An isoleucine in the last strand of GroES, the co-chaperonin of Streptococcus anginosus, offers a binder both a greasy side chain and a backbone open to hydrogen bonding. Our 69-residue minibinder starts with two helices set against this strand and its neighbours.

Target sequence: MLKPLGDRVVLKVEEKEQKVGGFVIAGAGQDATKTAKVVAAGDGIRTLNGELVAPSVKAGDTVLVESHAGIEVKDGEEKYLVVNEANILAIVE

Starting binder: SRRERRMLRRIARRARRKAMRAFRRAHPHAPLGDGEHGEKNLSPRHQRIFRIVFNWYFNLLLAEALAAS

Backbone model:
């Protein structure tokens, strides 16, 4: 199990074959963004005042990230994406 | 057509509301205004991010509307 440090976030990228109402949206291989599920988030970063600033995301959130953000990491047969919190564009419903 | 333009405007308004909510969840300290043009208070980087999120929701909602027609 990967345990992210600081402002790092471990993501599991969702499969691309997204369909809405029976229609397939073109451009899956050229999408500028990905959706991913947060697997784990670091404890945050301490400020100069010593305050711990926790990440805006938590395990279970679904987020939007840029397609080329982060580093792919393997843990056994599972692939994960490790990003900085700053690479997270939005927390989607 | 006139009908299509009204549908696209409704989709755009809904996409904007969803994008504002999603953006604020990820960027709680960014100065995103509440009004129709509230993203103009953001830094250029955050304006780019907001535009990406808006387009993501717009395309999702458009696909749903077309599937329902």
């Amino acid at each position: 199990m990967l345990k992210p440090l600081g402002d790092r976030v471990v993501l599991k990228v969702e499969e691309k074959e997204q369909k809405v109402g029976g229609f397939v949206i073109a451009g899956a291989g050229q999408d500028a963004t990905k959706t991913a599920k947060v697997v784990a988030a670091g404890d945050g970063i301490r400020t100069l005042n010593g305050e711990l600033v926790a990440p805006s995301v938590k395990a279970g959130d679904t987020v939007l990230v840029e397609s080329h953000a982060g580093i792919e990491v393997k843990d056994g047969e599972e692939k994960y994406l490790v990003v900085n919190e700053a690479n997270i564009l939005a927390i989607v419903e | 057509s006139r009908r299509e333009r009204r549908m696209l405007r409704r989709i755009a308004r809904r996409a904007r509301r969803k994008a504002m909510r999603a953006f604020r969840r990820a960027h709680p300290h960014a100065p995103l205004g509440d009004g129709e043009h509230g993203e103009k208070n953001l830094s250029p980087r955050h304006q780019r991010i907001f535009r990406i999120v808006f387009n993501w929701y717009f395309n999702l909602l458009l696909a749903e509307a077309l599937a329902a027609s």

All structures and binding changes here are computed predictions rather than measurements. Each round mutates the best binder so far, called the reference.

## Round 1: A26M/P28H

A26M/P28H: keep or toss?

Result: Toss; predicted binding worsens. In helix 1, A26 rests against target A90 and I91, while loop residue P28 grazes target S56. The mutant cannot be placed reliably. Methionine may fit poorly, but either mutation could be responsible.

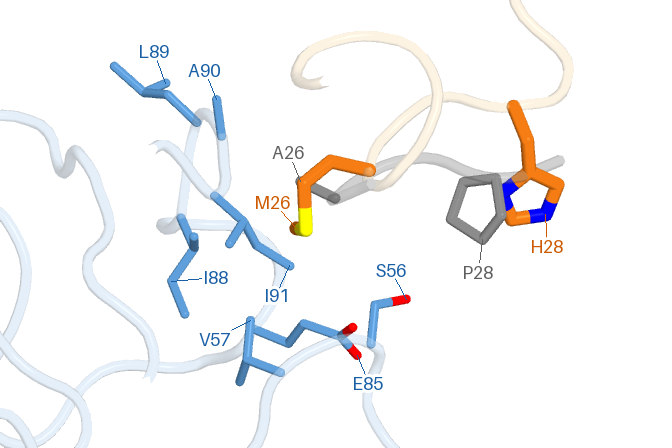
A26M/P28H, with old side chains gray, new ones orange, and target residues including S56, A90 and I91 blue. These views use one predicted model apiece and draw its polar contacts as dashes; the text follows the consensus of the predictions, so the two can differ.

## Round 2: R25F

Were the binder to carry R25F, how would it fare?

Result: Likely far worse than the reference. R25, in helix 1, forms a salt bridge with target D61 and leans on target I91, though it sits near the target's positive K58. Phenylalanine leaves the docking uncertain, suggesting that this charged edge prefers a flexible, polar side chain.

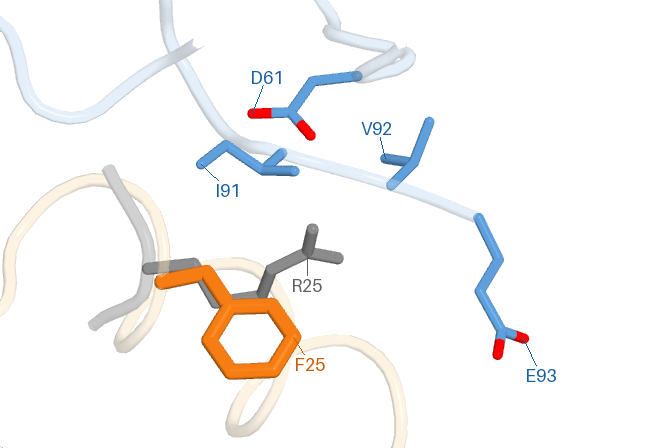
R25F beside target D61, I91 and E93.

## Round 3: H37E

Does H37E improve, impair or maintain binding?

Result: Likely maintains it. Neither side chain at this loop position holds a target contact. The salt bridge from binder R21 to target E93 disappears, so it seems dispensable. The reference stays.

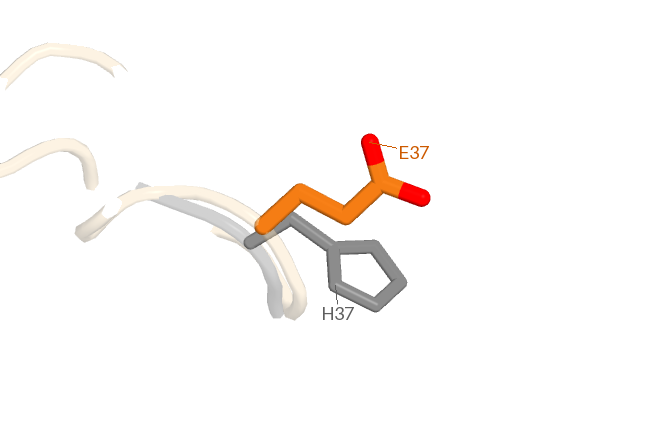
H37E, with no target residue close enough to draw.

## Round 4: A22S/F23P

Is A22S/F23P one to keep or toss?

Result: Toss; modelled binding falls sharply. A22 shares a backbone hydrogen bond with target I91, and F23 brushes target L89 and A90. No dependable complex emerges. Proline may disrupt helix 1, but this pair cannot separate its effect from serine's.

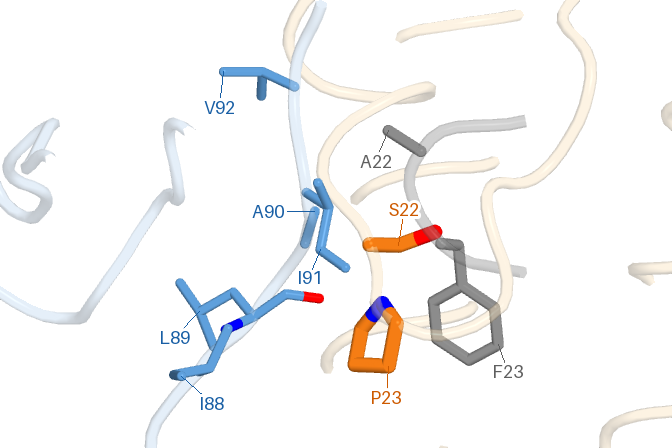
A22S/F23P overlaid on the reference pose, near target L89, A90 and I91.

## Round 5: A26R/W56H

How would a binder with A26R/W56H compare?

Result: Likely on par with the reference. R26 keeps alanine's contacts and adds others, including hydrogen bonds to target S56 and the backbone of target E85 and I88. In helix 2, W56 covers target T35, L64 and V92, whereas the smaller histidine reaches only L64. Gains and losses may cancel. Neither mutation is kept.

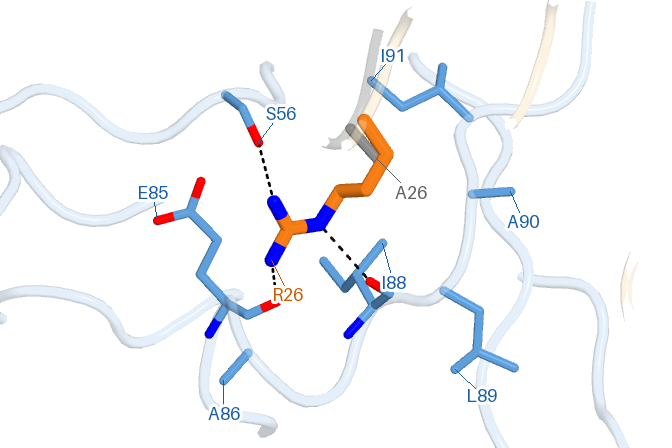
A26R among target S56, E85, I88 and I91.

## Round 6: H27V/E64F

What should H27V/E64F do to binding?

Result: Likely impair it severely. Loop residue H27 hydrogen-bonds to the backbone of target L89, which valine's side chain cannot do. E64, in helix 2, has no stable target partner. The mutant's placement is uncertain, and the loss cannot be assigned to that bond.

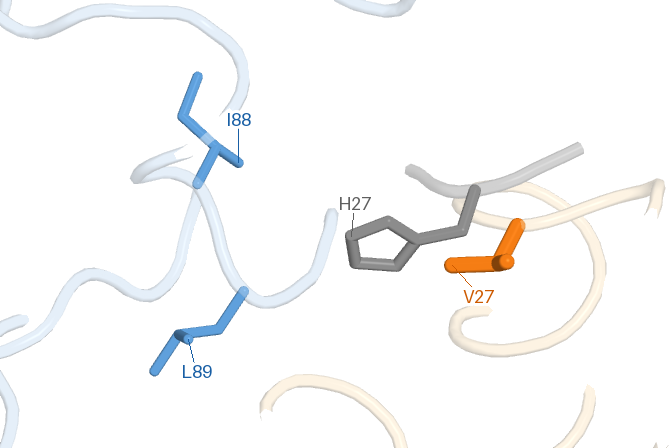
H27V overlaid on the reference pose, beside target I88 and L89.

## Round 7: K40R

K40R: keep or toss, binding-wise?

Result: Either; predicted binding is about the same. The swap preserves a positive charge in the loop, and neither residue steadily engages the target. The reference retains lysine.

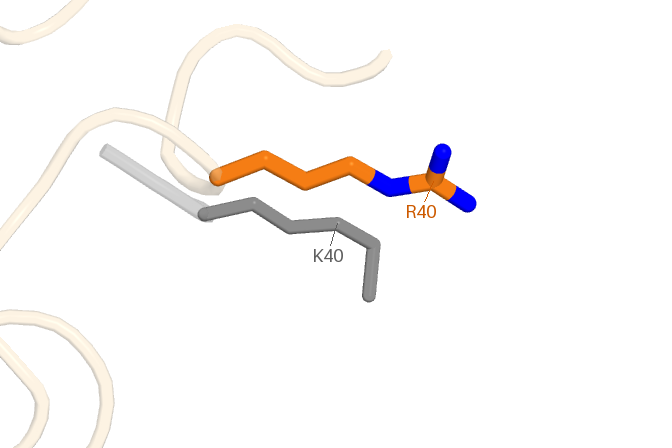
K40R, with no target residue in range.

## Round 8: E64F

How would the binder fare with E64F alone?

Result: Likely far worse than the reference. The docking becomes unreliable, so this mutation could suffice to explain round 6. Binder E64 has no lasting target contact to lose, leaving the cause unclear.

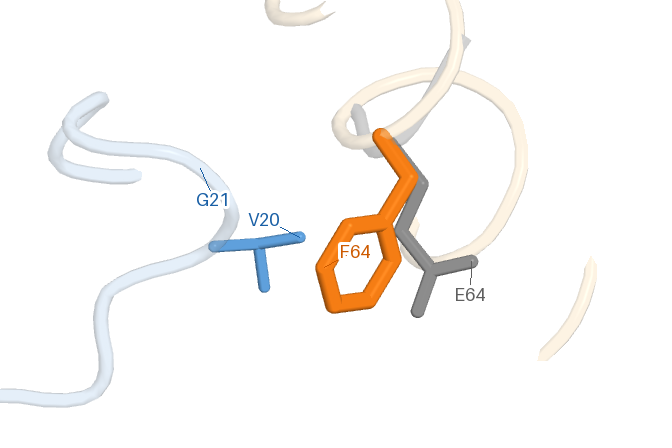
E64F overlaid on the reference pose, near target V20 and G21.

## Round 9: A26P/E64N

Does A26P/E64N help, hurt or preserve binding?

Result: Likely hurts it greatly. No convincing bound arrangement appears. Proline could distort helix 1 where it meets target A90 and I91, although replacing binder E64 may also contribute.

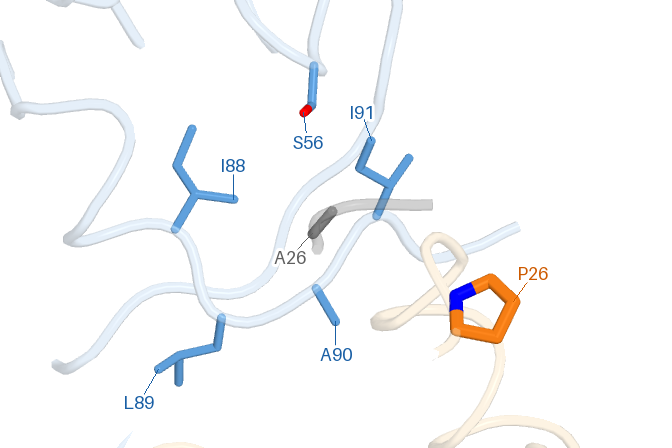
A26P overlaid on the reference pose, near target S56, A90 and I91.

## Round 10: I52V/E64R

Keep or toss I52V/E64R?

Result: Toss; expected binding weakens. I52, in helix 2, lightly contacts target T33, E66 and L89. Valine shortens its reach, while E64R reverses a charge. The complex is too uncertain to interpret, though every variant lacking binder E64 has now fared worse.

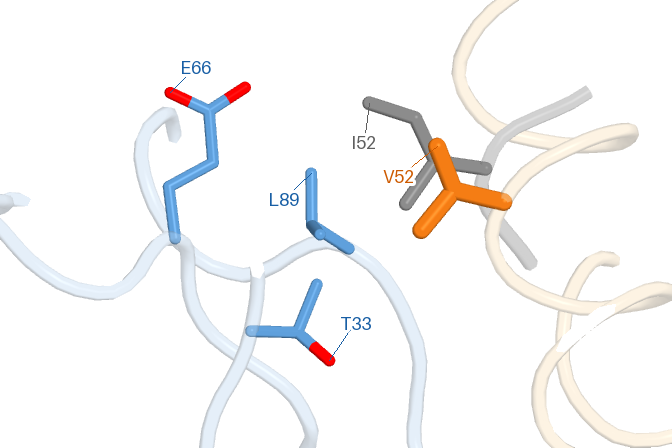
I52V facing target T33, E66 and L89.

## Round 11: M20Q

Were the binder to carry M20Q, where would it stand?

Result: Likely better than the reference. Neither residue at this helix 1 position consistently touches the target, but the backbone of binder A26 gains a hydrogen bond to target S56. The benefit of the more polar glutamine may therefore be indirect. M20Q joins the reference.

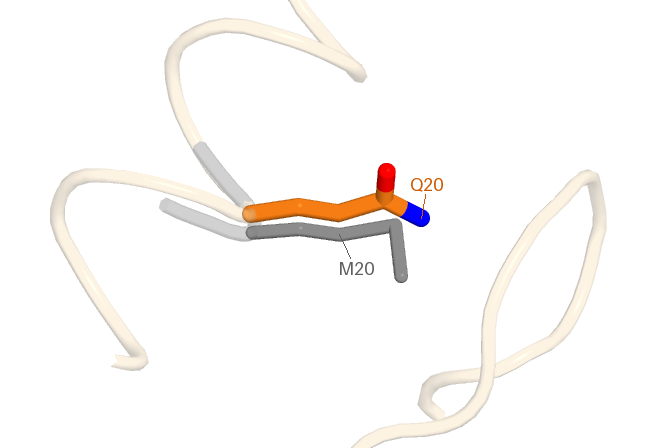
M20Q, with no target residue near enough to show.

## Round 12: A67L

Would A67L improve, impair or maintain binding?

Result: Likely impair it badly. A67 lies near the end of helix 2 without a regular target contact, yet the bulkier leucine leaves the binder with no trustworthy placement. The contacts do not explain why.

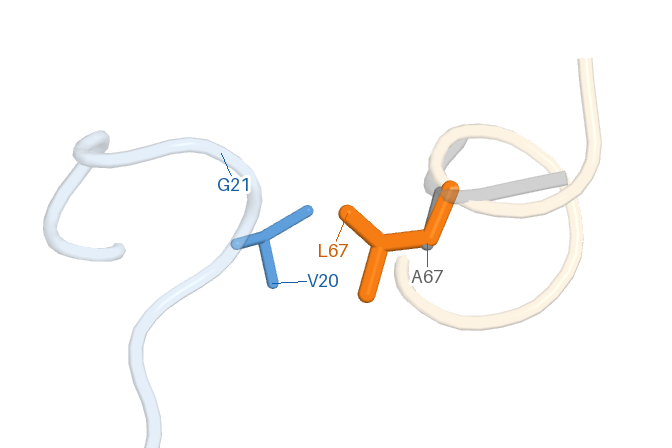
A67L overlaid on the reference pose, near target V20 and G21.

## Round 13: A22S

A22S by itself: keep or toss?

Result: Toss; predicted binding drops steeply. Alanine nestles against target V92 and bonds backbone to backbone with target I91. Serine still hydrogen-bonds to the I91 backbone, but the original pairing and packing vanish, as does the bond from binder A26 to target S56.

New links from binder R25 and Y57 to target E93 do not compensate. This spot appears to need a tiny nonpolar side chain, and serine alone could account for round 4.

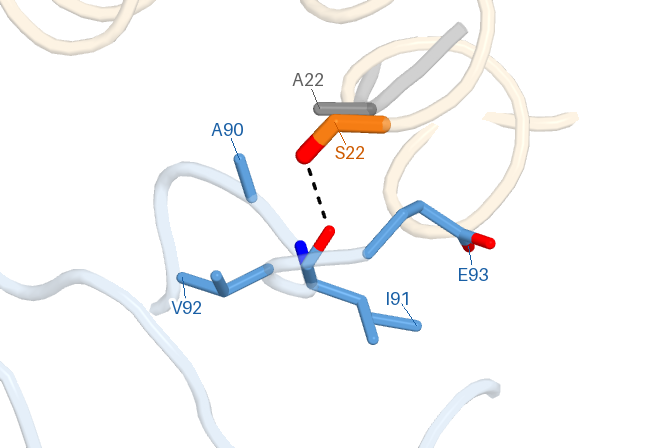
A22S against target A90, I91, V92 and E93.

## Round 14: N41L/I49F

How would the binder do with N41L/I49F?

Result: Likely far better than the reference. In helix 2, F49 retains isoleucine's contact with target L89 and extends to target N87. Binder H27 gains a hydrogen bond to the backbone of target I88, binder R45 gains one to target N87, and binder I52 settles against target E66.

Loop position 41 has no steady contact before or after. The broader aromatic side chain is thus the plausible cause, but it is not tested alone. Both mutations carry forward.

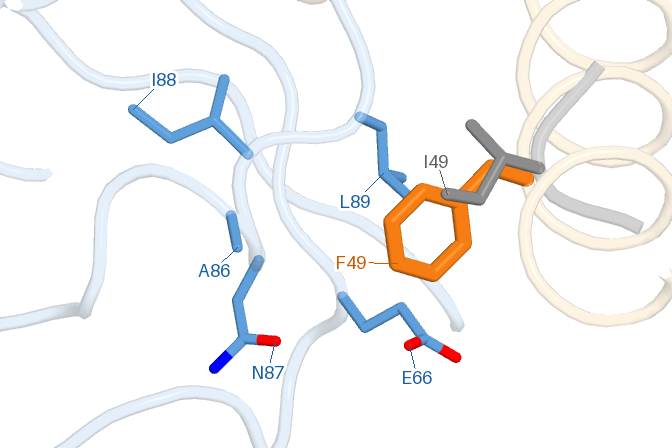
I49F beside target E66, N87 and L89.

## Round 15: R48E

Does R48E strengthen, weaken or maintain binding?

Result: Likely weakens it. R48, in helix 2, forms a salt bridge with target E66. Glutamate loses that bridge, and binder I52 also loses its contact with E66. Repulsion between the two acids is a reasonable explanation.

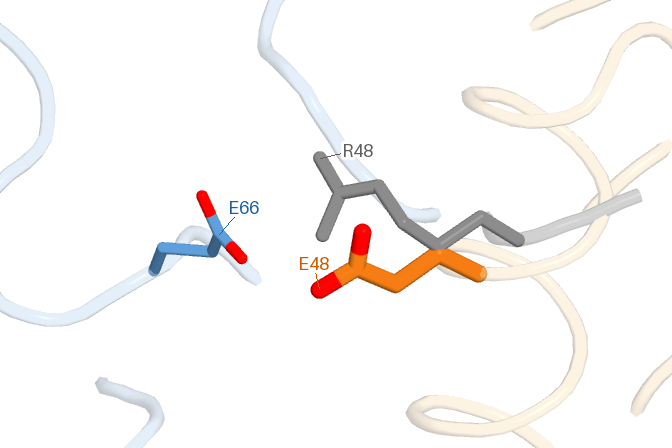
R48E opposite target E66.

## Round 16: R25W/R45D

Should we keep or toss R25W/R45D?

Result: Toss; computed binding is much worse. R25 lies against target I91, while R45, in helix 2, hydrogen-bonds to target N87 and the backbone of target A86. The mutant has no reliable docking. Tryptophan may repeat the trouble with R25F, and aspartate may be too short to replace R45, but their effects are not separated.

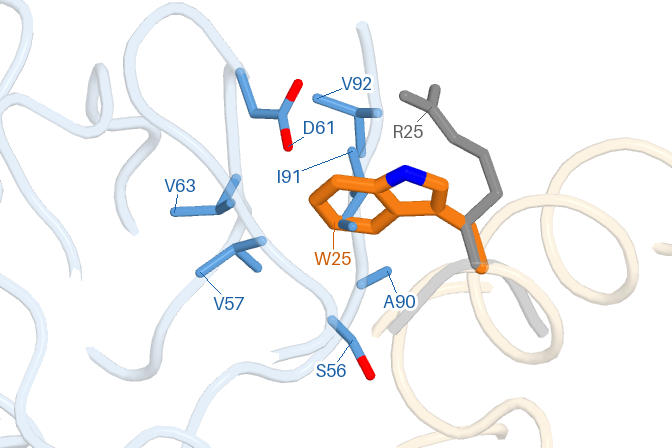
R25W overlaid on the reference pose, near target D61, I91 and V92.

## What this target wants

The best design carries M20Q/N41L/I49F. It has a confidently modelled interface and is predicted to bind far better than the start.

Final binder: SRRERRMLRRIARRARRKAQRAFRRAHPHAPLGDGEHGEKLLSPRHQRFFRIVFNWYFNLLLAEALAAS

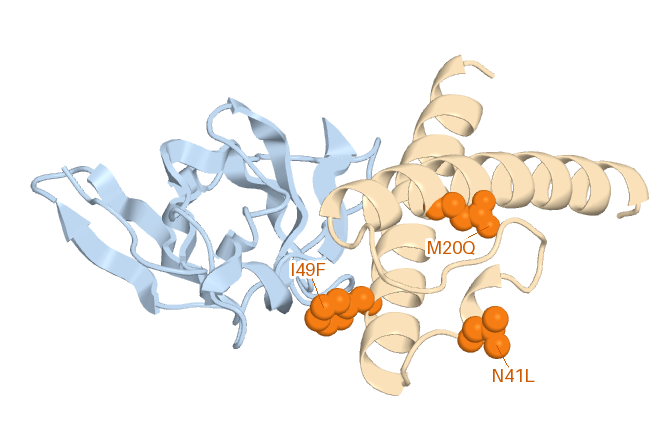
The final complex, with the target pale blue, the binder pale orange and the mutated side chains as orange spheres.

The predictions favor nonpolar cover for the target strand from L89 to V92. On the binder, that means tiny A22 and compact A26 in helix 1, with aromatic F49, W56 and Y57 and aliphatic I52 and V53 in helix 2. Position 26 also accepts arginine, at least alongside W56H.

Around that core, they favor polar partners: binder H27 for the backbone of target I88 and L89, R45 for target A86 and N87, and positive R48 for target E66. Flexible binder R25 flanks target I91.

They disfavor serine at binder position 22, aromatics at 25, an acid at 48 and probably prolines in helix 1. Positions without steady contacts matter too: the predictions support Q20 and argue for leaving E64 and A67 alone.